# Nanobody substitutions against a mycobacterial endonuclease-like protein

The target was a restriction endonuclease type II-like domain-containing protein from Mycobacterium.

Target sequence: MQAVIAEHTGARGLVRLRAVLPLIDGGAESPQETWTRLVLIDAGLPKPQTQIRVFDDYGDFVARIDLGYEQLRVGVEYDGPQHWTDPAQRARDIERSTALLDLGWTIIRVTSELLWYRRGTFVGRVDAAMRAAGWRP

Starting nanobody, numbered sequentially rather than by an antibody scheme: QVQLQESGGGLVQAGGSLRLSCAASGNIFGINFMGWYRQAPGKEREFVAAIVGESETYYADSVKGRFTISRDNAKNTVYLQMNSLKPEDTAVYYCASGLGLYWGQGTQVTVSS

In silico complex, binder last:
């Protein structure tokens, strides 16, 4: 069905973005990562960890995950449009995703469109991944 | 669908205090962000304070130390205690939830000098 409320979402979408921008502290977290974290918390999910470092069985660094739940090996990453147009970055993203999958991670990617217009779908994907990993609320 | 109802606005002398309330009703499952915003005539709506989860609070610099946000989860109500009010605090105060998805109708706060 529609997750979009056309007229109200348009003008109120700008007000929503402005409403949360002042809550973004500096540090390593980008505005999009802060927005994503707040969406998860607002939906009642646990506060995610940020900037999770993942190492393989040999102790070598594999990846840094934007947001997630390390004990469950569920990660969440904001995926901006620029990643789609850079072939070298795409190849690195594929290799990284394969390595994380091999280590038992489930990575949920989220775009601006998903966060802005289909927030419930995004939250549902994270919730499902967490439950599949053994999480109980 | 969440409905928000503000109350507690009014006229107060500078230096005085008011306590605003925002009662949430409807489908309130997962409402962990509650915030206060304000809009003076001819100006853009601006952030005042927010509470996220049980106790994580945020304040605009202009109100920090003077305003306190709190919540009563049993009543699904968020409060804004406004102390040491200044004429610059005069505005319509809005309650918001769902990270700006839901808004109340607003309550007028007027601080006379």
């Amino acid at each position: 069905m529609q997750a979009v409320i056309a007229e109200h979402t348009g003008a109120r979408g700008l007000v929503r973005l402005r409403a949360v921008l002042p809550l973004i502290d500096g540090g390593a977290e980008s505005p999009q990562e802060t927005w994503t974290r707040l969406v998860l918390i607002d939906a009642g999910l646990p506060k995610p960890q940020t900037q999770i470092r993942v190492f393989d069985d040999y102790g070598d660094f594999v990846a840094r995950i934007d947001l997630g739940y390390e004990q469950l090996r569920v990660g969440v990453e904001y995926d901006g449009p620029q990643h789609w147009t850079d072939p070298a970055q795409r190849a690195r993203d594929i290799e990284r995703s394969t390595a994380l999958l091999d280590l038992g991670w489930t990575i949920i990617r989220v775009t601006s469109e998903l966060l802005w217009y289909r927030r419930g779908t995004f939250v549902g994907r994270v919730d499902a991944a967490m439950r599949a990993a053994g999480w109980r609320p | 669908q969440v409905q928000l109802q503000e109350s507690g606005g009014g006229l107060v002398q500078a230096g005085g205090s008011l306590r605003l309330s925002c009662a949430a009703s409807g489908n309130i499952f997962g409402i962990n962000f509650m915030g206060w915003y304000r809009q003076a005539p001819g100006k853009e709506r601006e952030f005042v304070a927010a509470i996220v989860g049980e106790s994580e609070t945020y304040y605009a610099d202009s109100v920090k130390g003077r305003f306190t946000i709190s919540r009563d989860n049993a009543k699904n109500t968020v409060y804004l205690q406004m102390n040491s009010l200044k004429p610059e605090d005069t505005a319509v105060y809005y309650c918001a939830s769902g990270l700006g998805l839901y808004w109340g109708q607003g309550t007028q706060v007027t601080v006379s000098s």

All structures and binding outcomes here were computed, and none was tested experimentally.

## V52→Q, G98→Y and L101→W

In the starting design, which served as the first reference, binder V52 in CDR2 lay against target L38 and I41. In CDR3, the G98 backbone hydrogen-bonded to target R119, and L101 touched target R16. With all three substitutions adopted, the binder was predicted to bind more loosely, and the reference was kept. The variant could not be placed reliably. A polar glutamine on a hydrophobic patch or crowding by the aromatics could have been responsible.

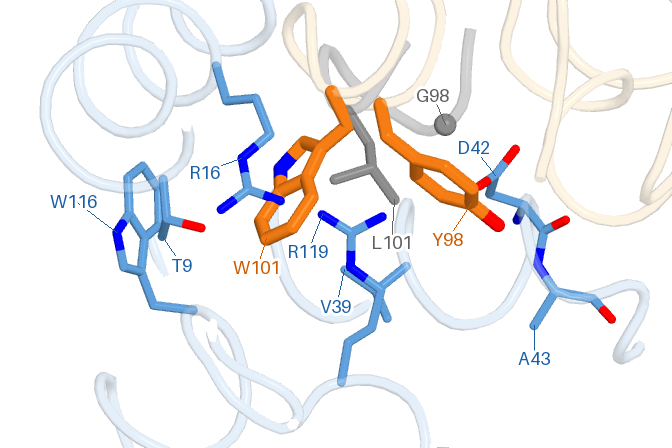
L101→W and G98→Y overlaid on the reference pose near target R16, D42 and R119, with old side chains gray, new ones orange and target residues blue. The close-ups each come from a single predicted structure, whose polar contacts are dashed; the description keeps to bonds found in a majority of the models.

## E56→M

Binder E56 in CDR2 only grazed target R37 and K47. E56→M likely made the binder looser than the reference and was dropped. No dependable bound arrangement emerged. Methionine has no charge to complement these basic residues, which suggested that the glutamate contributed even without close contact.

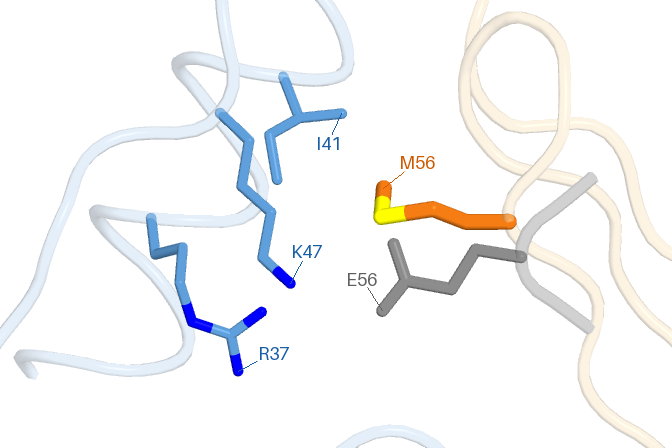
E56→M beside target R37, I41 and K47.

## F33→N, Y58→R and L101→F

Binder F33 in CDR1 rested on target L23 and D42, with its backbone hydrogen-bonded to D42. Y58 in CDR2 touched target L23, and L101 touched target R16. Predicted binding improved after these substitutions, and the variant became the reference.

N33 hydrogen-bonded to the backbone of target L38 and stayed against D42. R58 kept the L23 contact and added hydrogen bonds to the backbone of target P22 and L23, while F101 reached both R16 and R119. Elsewhere, binder N32 and W103 gained contact with target I41 and A19, respectively, although G98 lost its bond to R119 and L99 left target V20. The new bonds to the target backbone plausibly helped, but no single substitution could be credited.

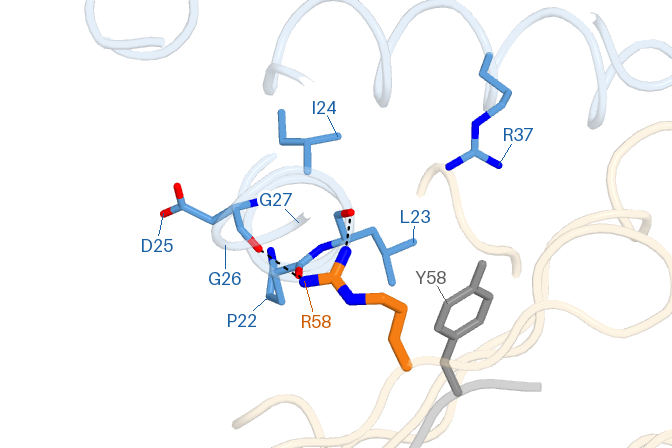
Y58→R beside target P22, L23, I24 and D25.

## N33→L and V52→P

Binder N33 bonded to the backbone of target L38 and touched D42, while V52 sat against target L38 and I41. The pair greatly weakened predicted binding and was discarded. The complex had no trustworthy geometry. Leucine cannot make asparagine's side-chain hydrogen bond, and proline may have distorted CDR2, so either could have done the damage.

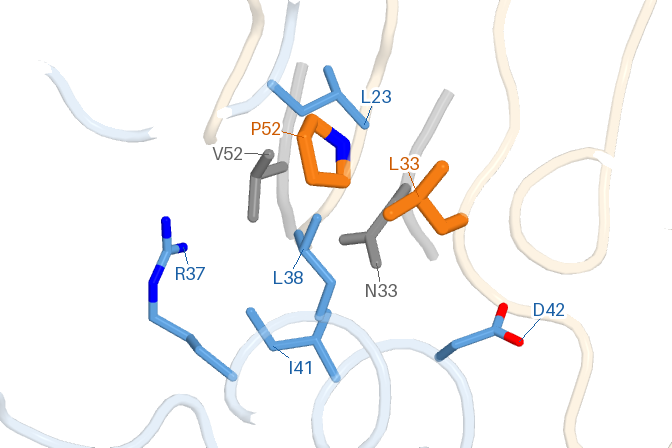
N33→L and V52→P near target L38, I41 and D42.

## V52→F

Binder V52 offered a small branched side chain to target L38 and I41. Bearing phenylalanine there, the binder was predicted to bind more strongly, and this variant became the reference. F52 contacted target L23 and L38, giving up I41. Binder R58 lost its packing against L23, and the N33 backbone gained a hydrogen bond to target D42. The larger ring probably covered the hydrophobic surface between the leucines better than valine could.

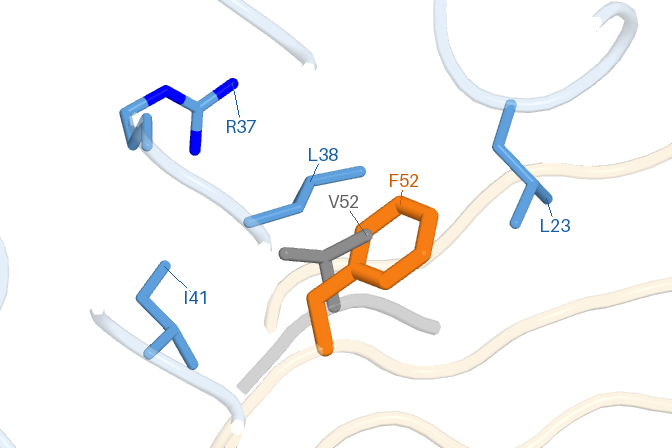
V52→F among target L23, R37, L38 and I41.

## E56→G

In the current reference, binder E56 formed a salt bridge with target R37. Owing to E56→G, the modelled complex weakened sharply, and the glutamate was retained. G56 made no lasting target contact, and a regained bond from binder R58 to the backbone of target P22 did not compensate. Glycine may also have loosened the loop, but its shared feature with methionine was the missing negative charge.

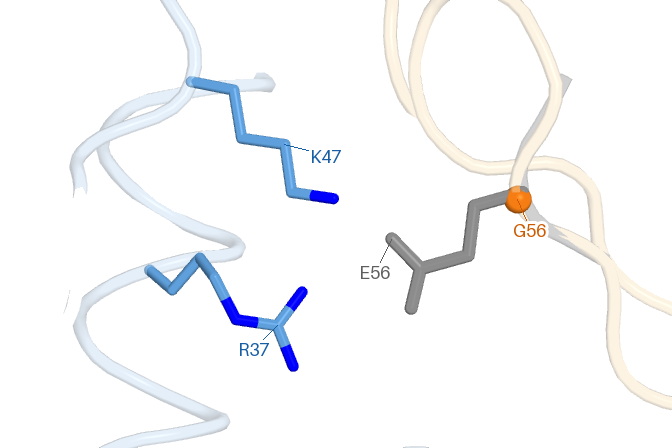
E56→G near target R37 and K47.

## F29→V, N32→V and G100→F

Binder F29 in CDR1 brushed target A43, and G100 in CDR3 brushed target R16 and A19. N32 was more engaged, lying against target I41 and D42 and hydrogen-bonding to their backbone, while its own backbone bonded to D42. Once these substitutions were adopted, the binder was expected to bind far more loosely, so the reference stood. Its position on the target was uncertain. Losing the N32 amide was a plausible cause, though the other changes could also have disturbed their loops.

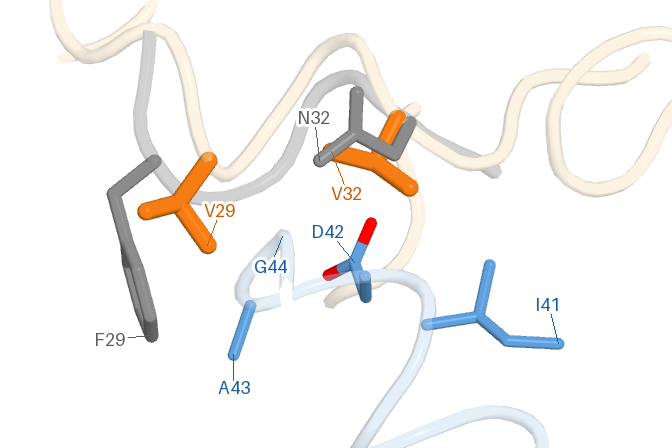
N32→V and F29→V overlaid on the reference pose near target I41, D42 and A43.

## F101→K

Binder F101 lay against target R16 and R119. F101→K likely gave a looser binder than the reference and was not carried forward. K101 kept only marginal contact with R16, and the N33 backbone lost its bond to target D42. Binder G98 gained a backbone bond to R16, and L99 gained contact with target W35 and D42, without making up the loss. A positive side chain probably suited the neighboring arginines less than a nonpolar one able to rest along them.

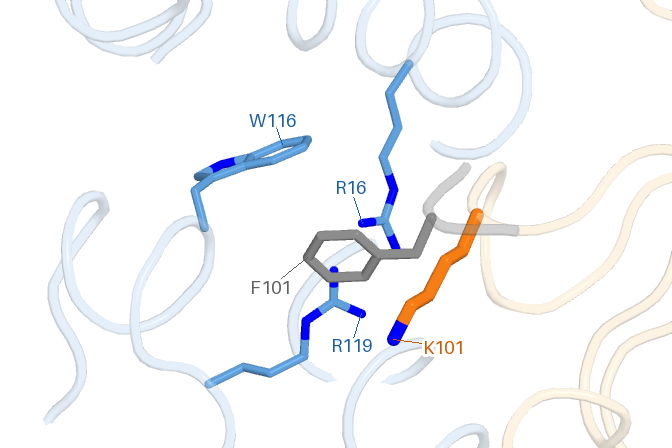
F101→K near target R16, W116 and R119.

## L99→M and F101→L

In CDR3, binder L99 touched target L38 and V39, and F101 touched target R16 and R119. Computed binding improved after the two substitutions, making this variant the reference. M99 spanned target L23, L38 and R119, while L101, restored to the starting residue, contacted R16 alone. Binder N32 lost its bond to the backbone of target I41. The flexible methionine may have fitted the leucine patch better while taking over the R119 contact, but the two changes were not tested separately.

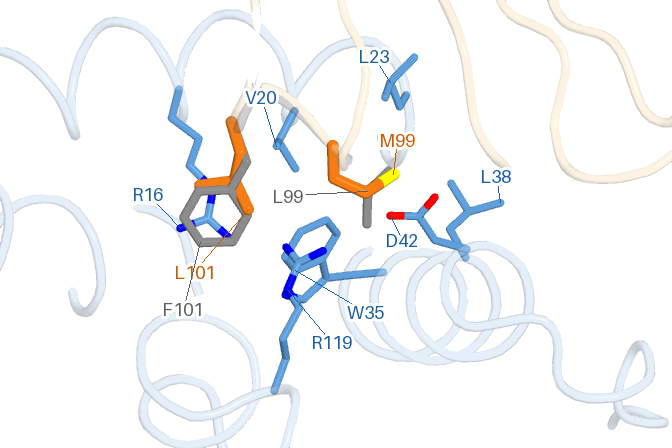
L99→M and F101→L near target R16, L23, L38 and R119.

## G30→I and L101→D

Binder G30 in CDR1 skimmed target D42 and A43, and L101 rested on target R16. Together the substitutions greatly weakened predicted binding and were dropped. No reliable binding mode was found. Aspartate might have paired with R16, but it removed a nonpolar contact, and isoleucine added bulk where glycine had needed no room. Their effects could not be separated.

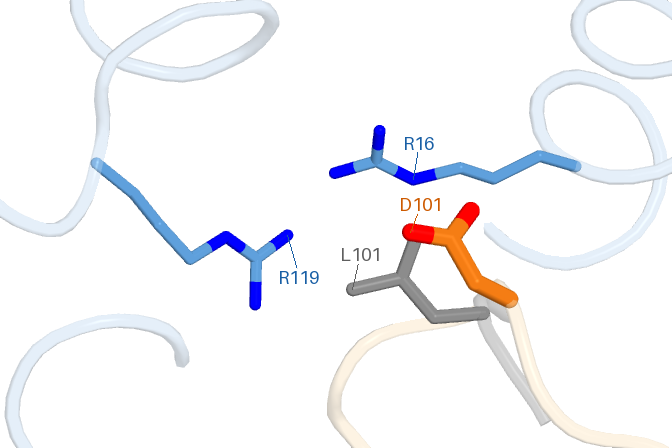
L101→D overlaid on the reference pose near target R16 and R119.

## G30→M, F52→Y and R58→S

Binder G30 lay at the edge of target D42 and A43, F52 covered target L23 and L38, and R58 bonded to the L23 backbone. Bearing the three substitutions, the binder was predicted to bind much less strongly, and the reference was unchanged. The variant lacked a well-defined position on the target. Serine was probably too short to replace the arginine's bond, though a tyrosine hydroxyl near the leucines or bulk at position 30 could also have mattered.

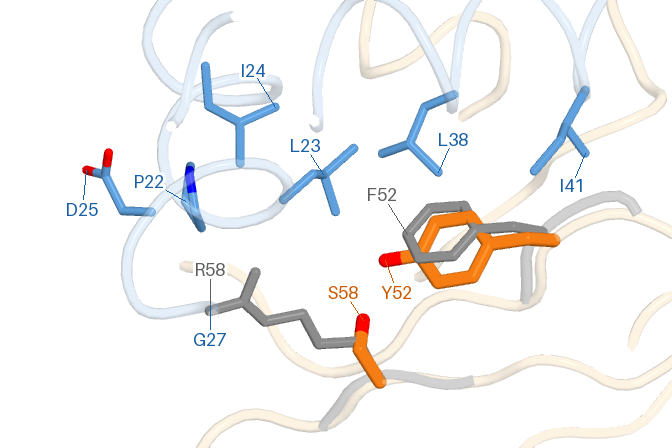
F52→Y and R58→S overlaid on the reference pose near target P22, L23 and L38.

## G53→D, R58→K and G98→Y

Binder G53 in CDR2 made slight contact with target I41, as G98 did with target D42 and R119. R58 held the backbone of target L23. Owing to these substitutions, the modelled complex weakened greatly, and the variant was set aside. Its docking was unresolved. Lysine kept the charge but lacked arginine's broad hydrogen-bonding group. With two glycines replaced as well, the result could not show whether lysine alone would have served.

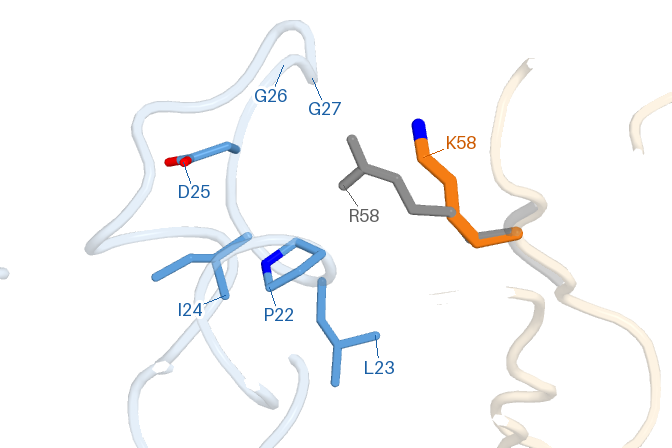
R58→K overlaid on the reference pose near target P22, L23 and D25.

## N33→S and A50→L

Binder N33 bonded to the backbone of target L38 and, through its own backbone, to D42. A50 in CDR2 lightly touched target L23. With both substitutions adopted, the binder was predicted to bind far more loosely, and neither was kept. No convincing complex was obtained. Serine may have fallen short of L38, or leucine may have crowded a patch already served by binder F47, F52 and M99.

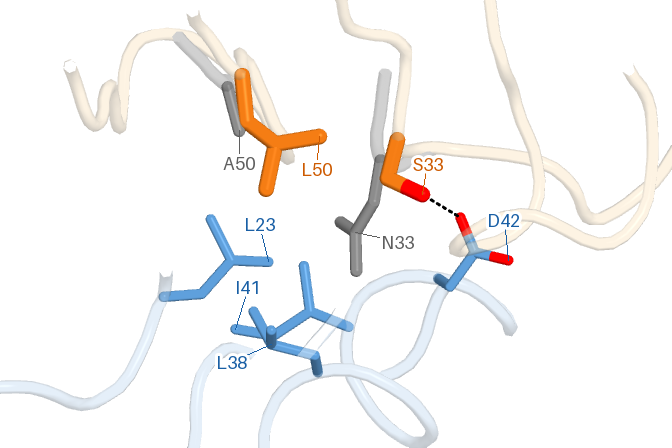
N33→S and A50→L near target L23, L38 and D42.

## N33→Y and R58→L

The side chains of binder N33 and R58 hydrogen-bonded to the target backbone at L38 and L23, respectively. N33→Y with R58→L likely made a far looser binder, so the reference remained. The variant could not be positioned with confidence. Both bonding groups had been replaced at once. Aromatic bulk alone was an incomplete explanation, since the starting design had accommodated phenylalanine at position 33.

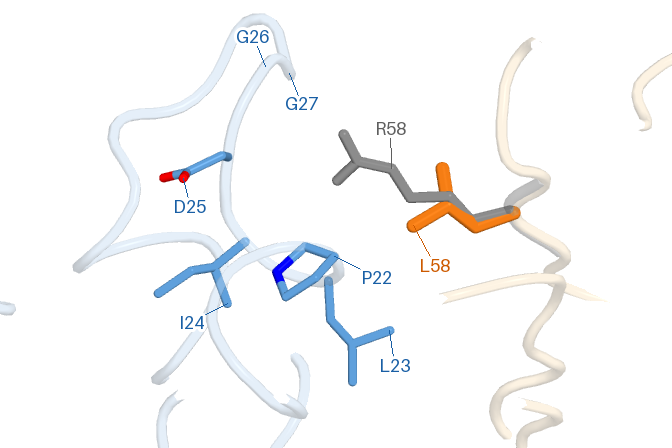
R58→L overlaid on the reference pose near target P22, L23 and I24.

## R58→V

Binder R58 reached the backbone of target L23 with its long polar side chain. Predicted binding was greatly reduced after R58→V, and arginine was retained. No credible bound structure resulted. This substitution isolated position 58 and suggested that a short nonpolar group could not replace arginine's reach and hydrogen bonding.

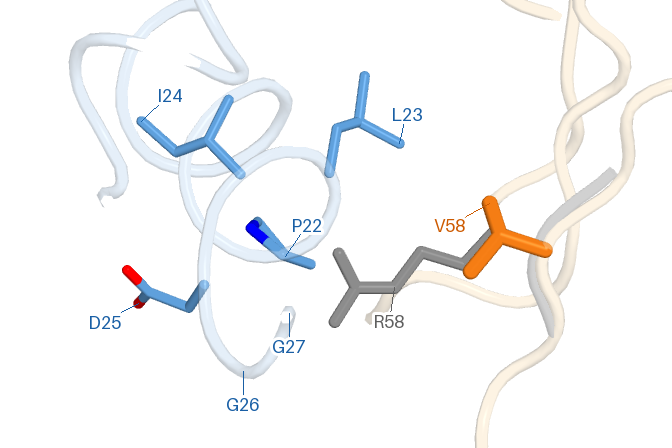
R58→V overlaid on the reference pose near target P22, L23 and D25.

## R58→L

Binder R58, the partner of the target L23 backbone, was here changed to leucine alone. R58→L greatly weakened predicted binding and was rejected. The placement was again unreliable. Leucine was thus sufficient for a large loss without N33→Y. Since the starting tyrosine had supported a bound structure, the position seemed to need more reach or polarity than valine or leucine offered.

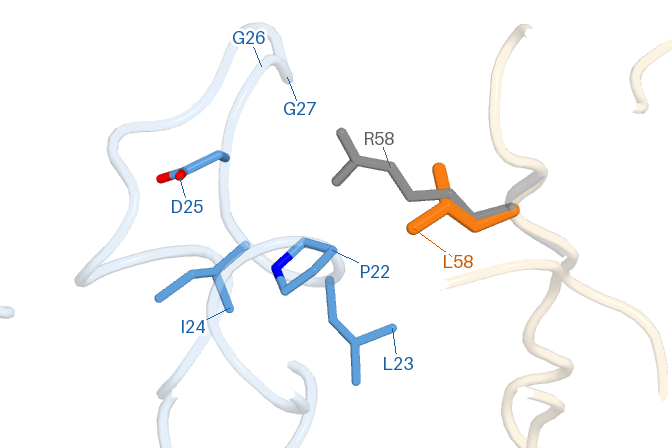
R58→L overlaid on the reference pose near target L23, I24 and D25.

## G30→R

Binder G30 had only glancing contact with target D42 and A43. Bearing G30→R, the binder was predicted to bind much less strongly, and glycine stayed. No dependable complex formed in the prediction, despite the added positive charge near D42. The sparse contacts did not explain this. CDR1 may have needed glycine's backbone freedom or small size, which would also fit the losses in variants containing isoleucine or methionine there.

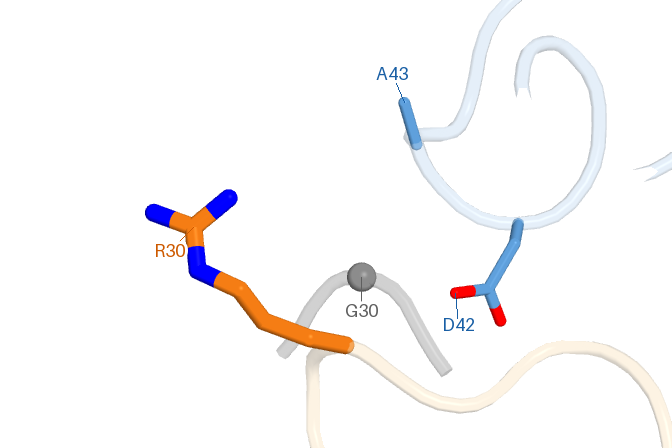
G30→R beside target D42 and A43.

## What the predictions favored

The best design was the reference established by L99→M and F101→L. It differed from the start by F33→N, V52→F, Y58→R and L99→M. Its predicted binding was far better than the start's, although confidence in the interface was only moderate.

Final sequence: QVQLQESGGGLVQAGGSLRLSCAASGNIFGINNMGWYRQAPGKEREFVAAIFGESETRYADSVKGRFTISRDNAKNTVYLQMNSLKPEDTAVYYCASGMGLYWGQGTQVTVSS

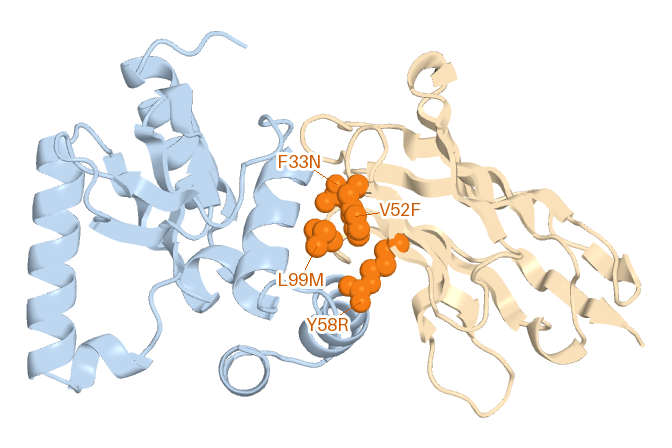
The whole final complex, with the target pale blue, the binder pale orange and the side chains that differ from the start shown as orange spheres.

The predictions favored hydrophobic coverage of the target's helical surface around L23 and L38, supplied by aromatic F52 and flexible M99 on the binder. Framework residues extended it, with F47 against target P22 and L23, Y37 against A19 and bonded to its backbone, and W103 against V15 and A19. At binder position 101, nonpolar leucine or phenylalanine suited target R16.

Around that surface, the predictions favored specific polar partners. The backbone of binder residues 31 to 33 and the N32 amide held target D42, while N33 and R58 bonded to the target backbone at L38 and L23. An acidic E56 formed salt bridges with target R37 and K47 in the final complex.

The clearest changes to avoid were those predicted to weaken binding on their own: removing the charge at binder position 56, valine or leucine at 58, lysine at 101 and arginine in place of G30. Replacing N32, N33 or the glycines at 53, 98 and 100 was disfavored only in combinations, so the case for keeping each was less certain.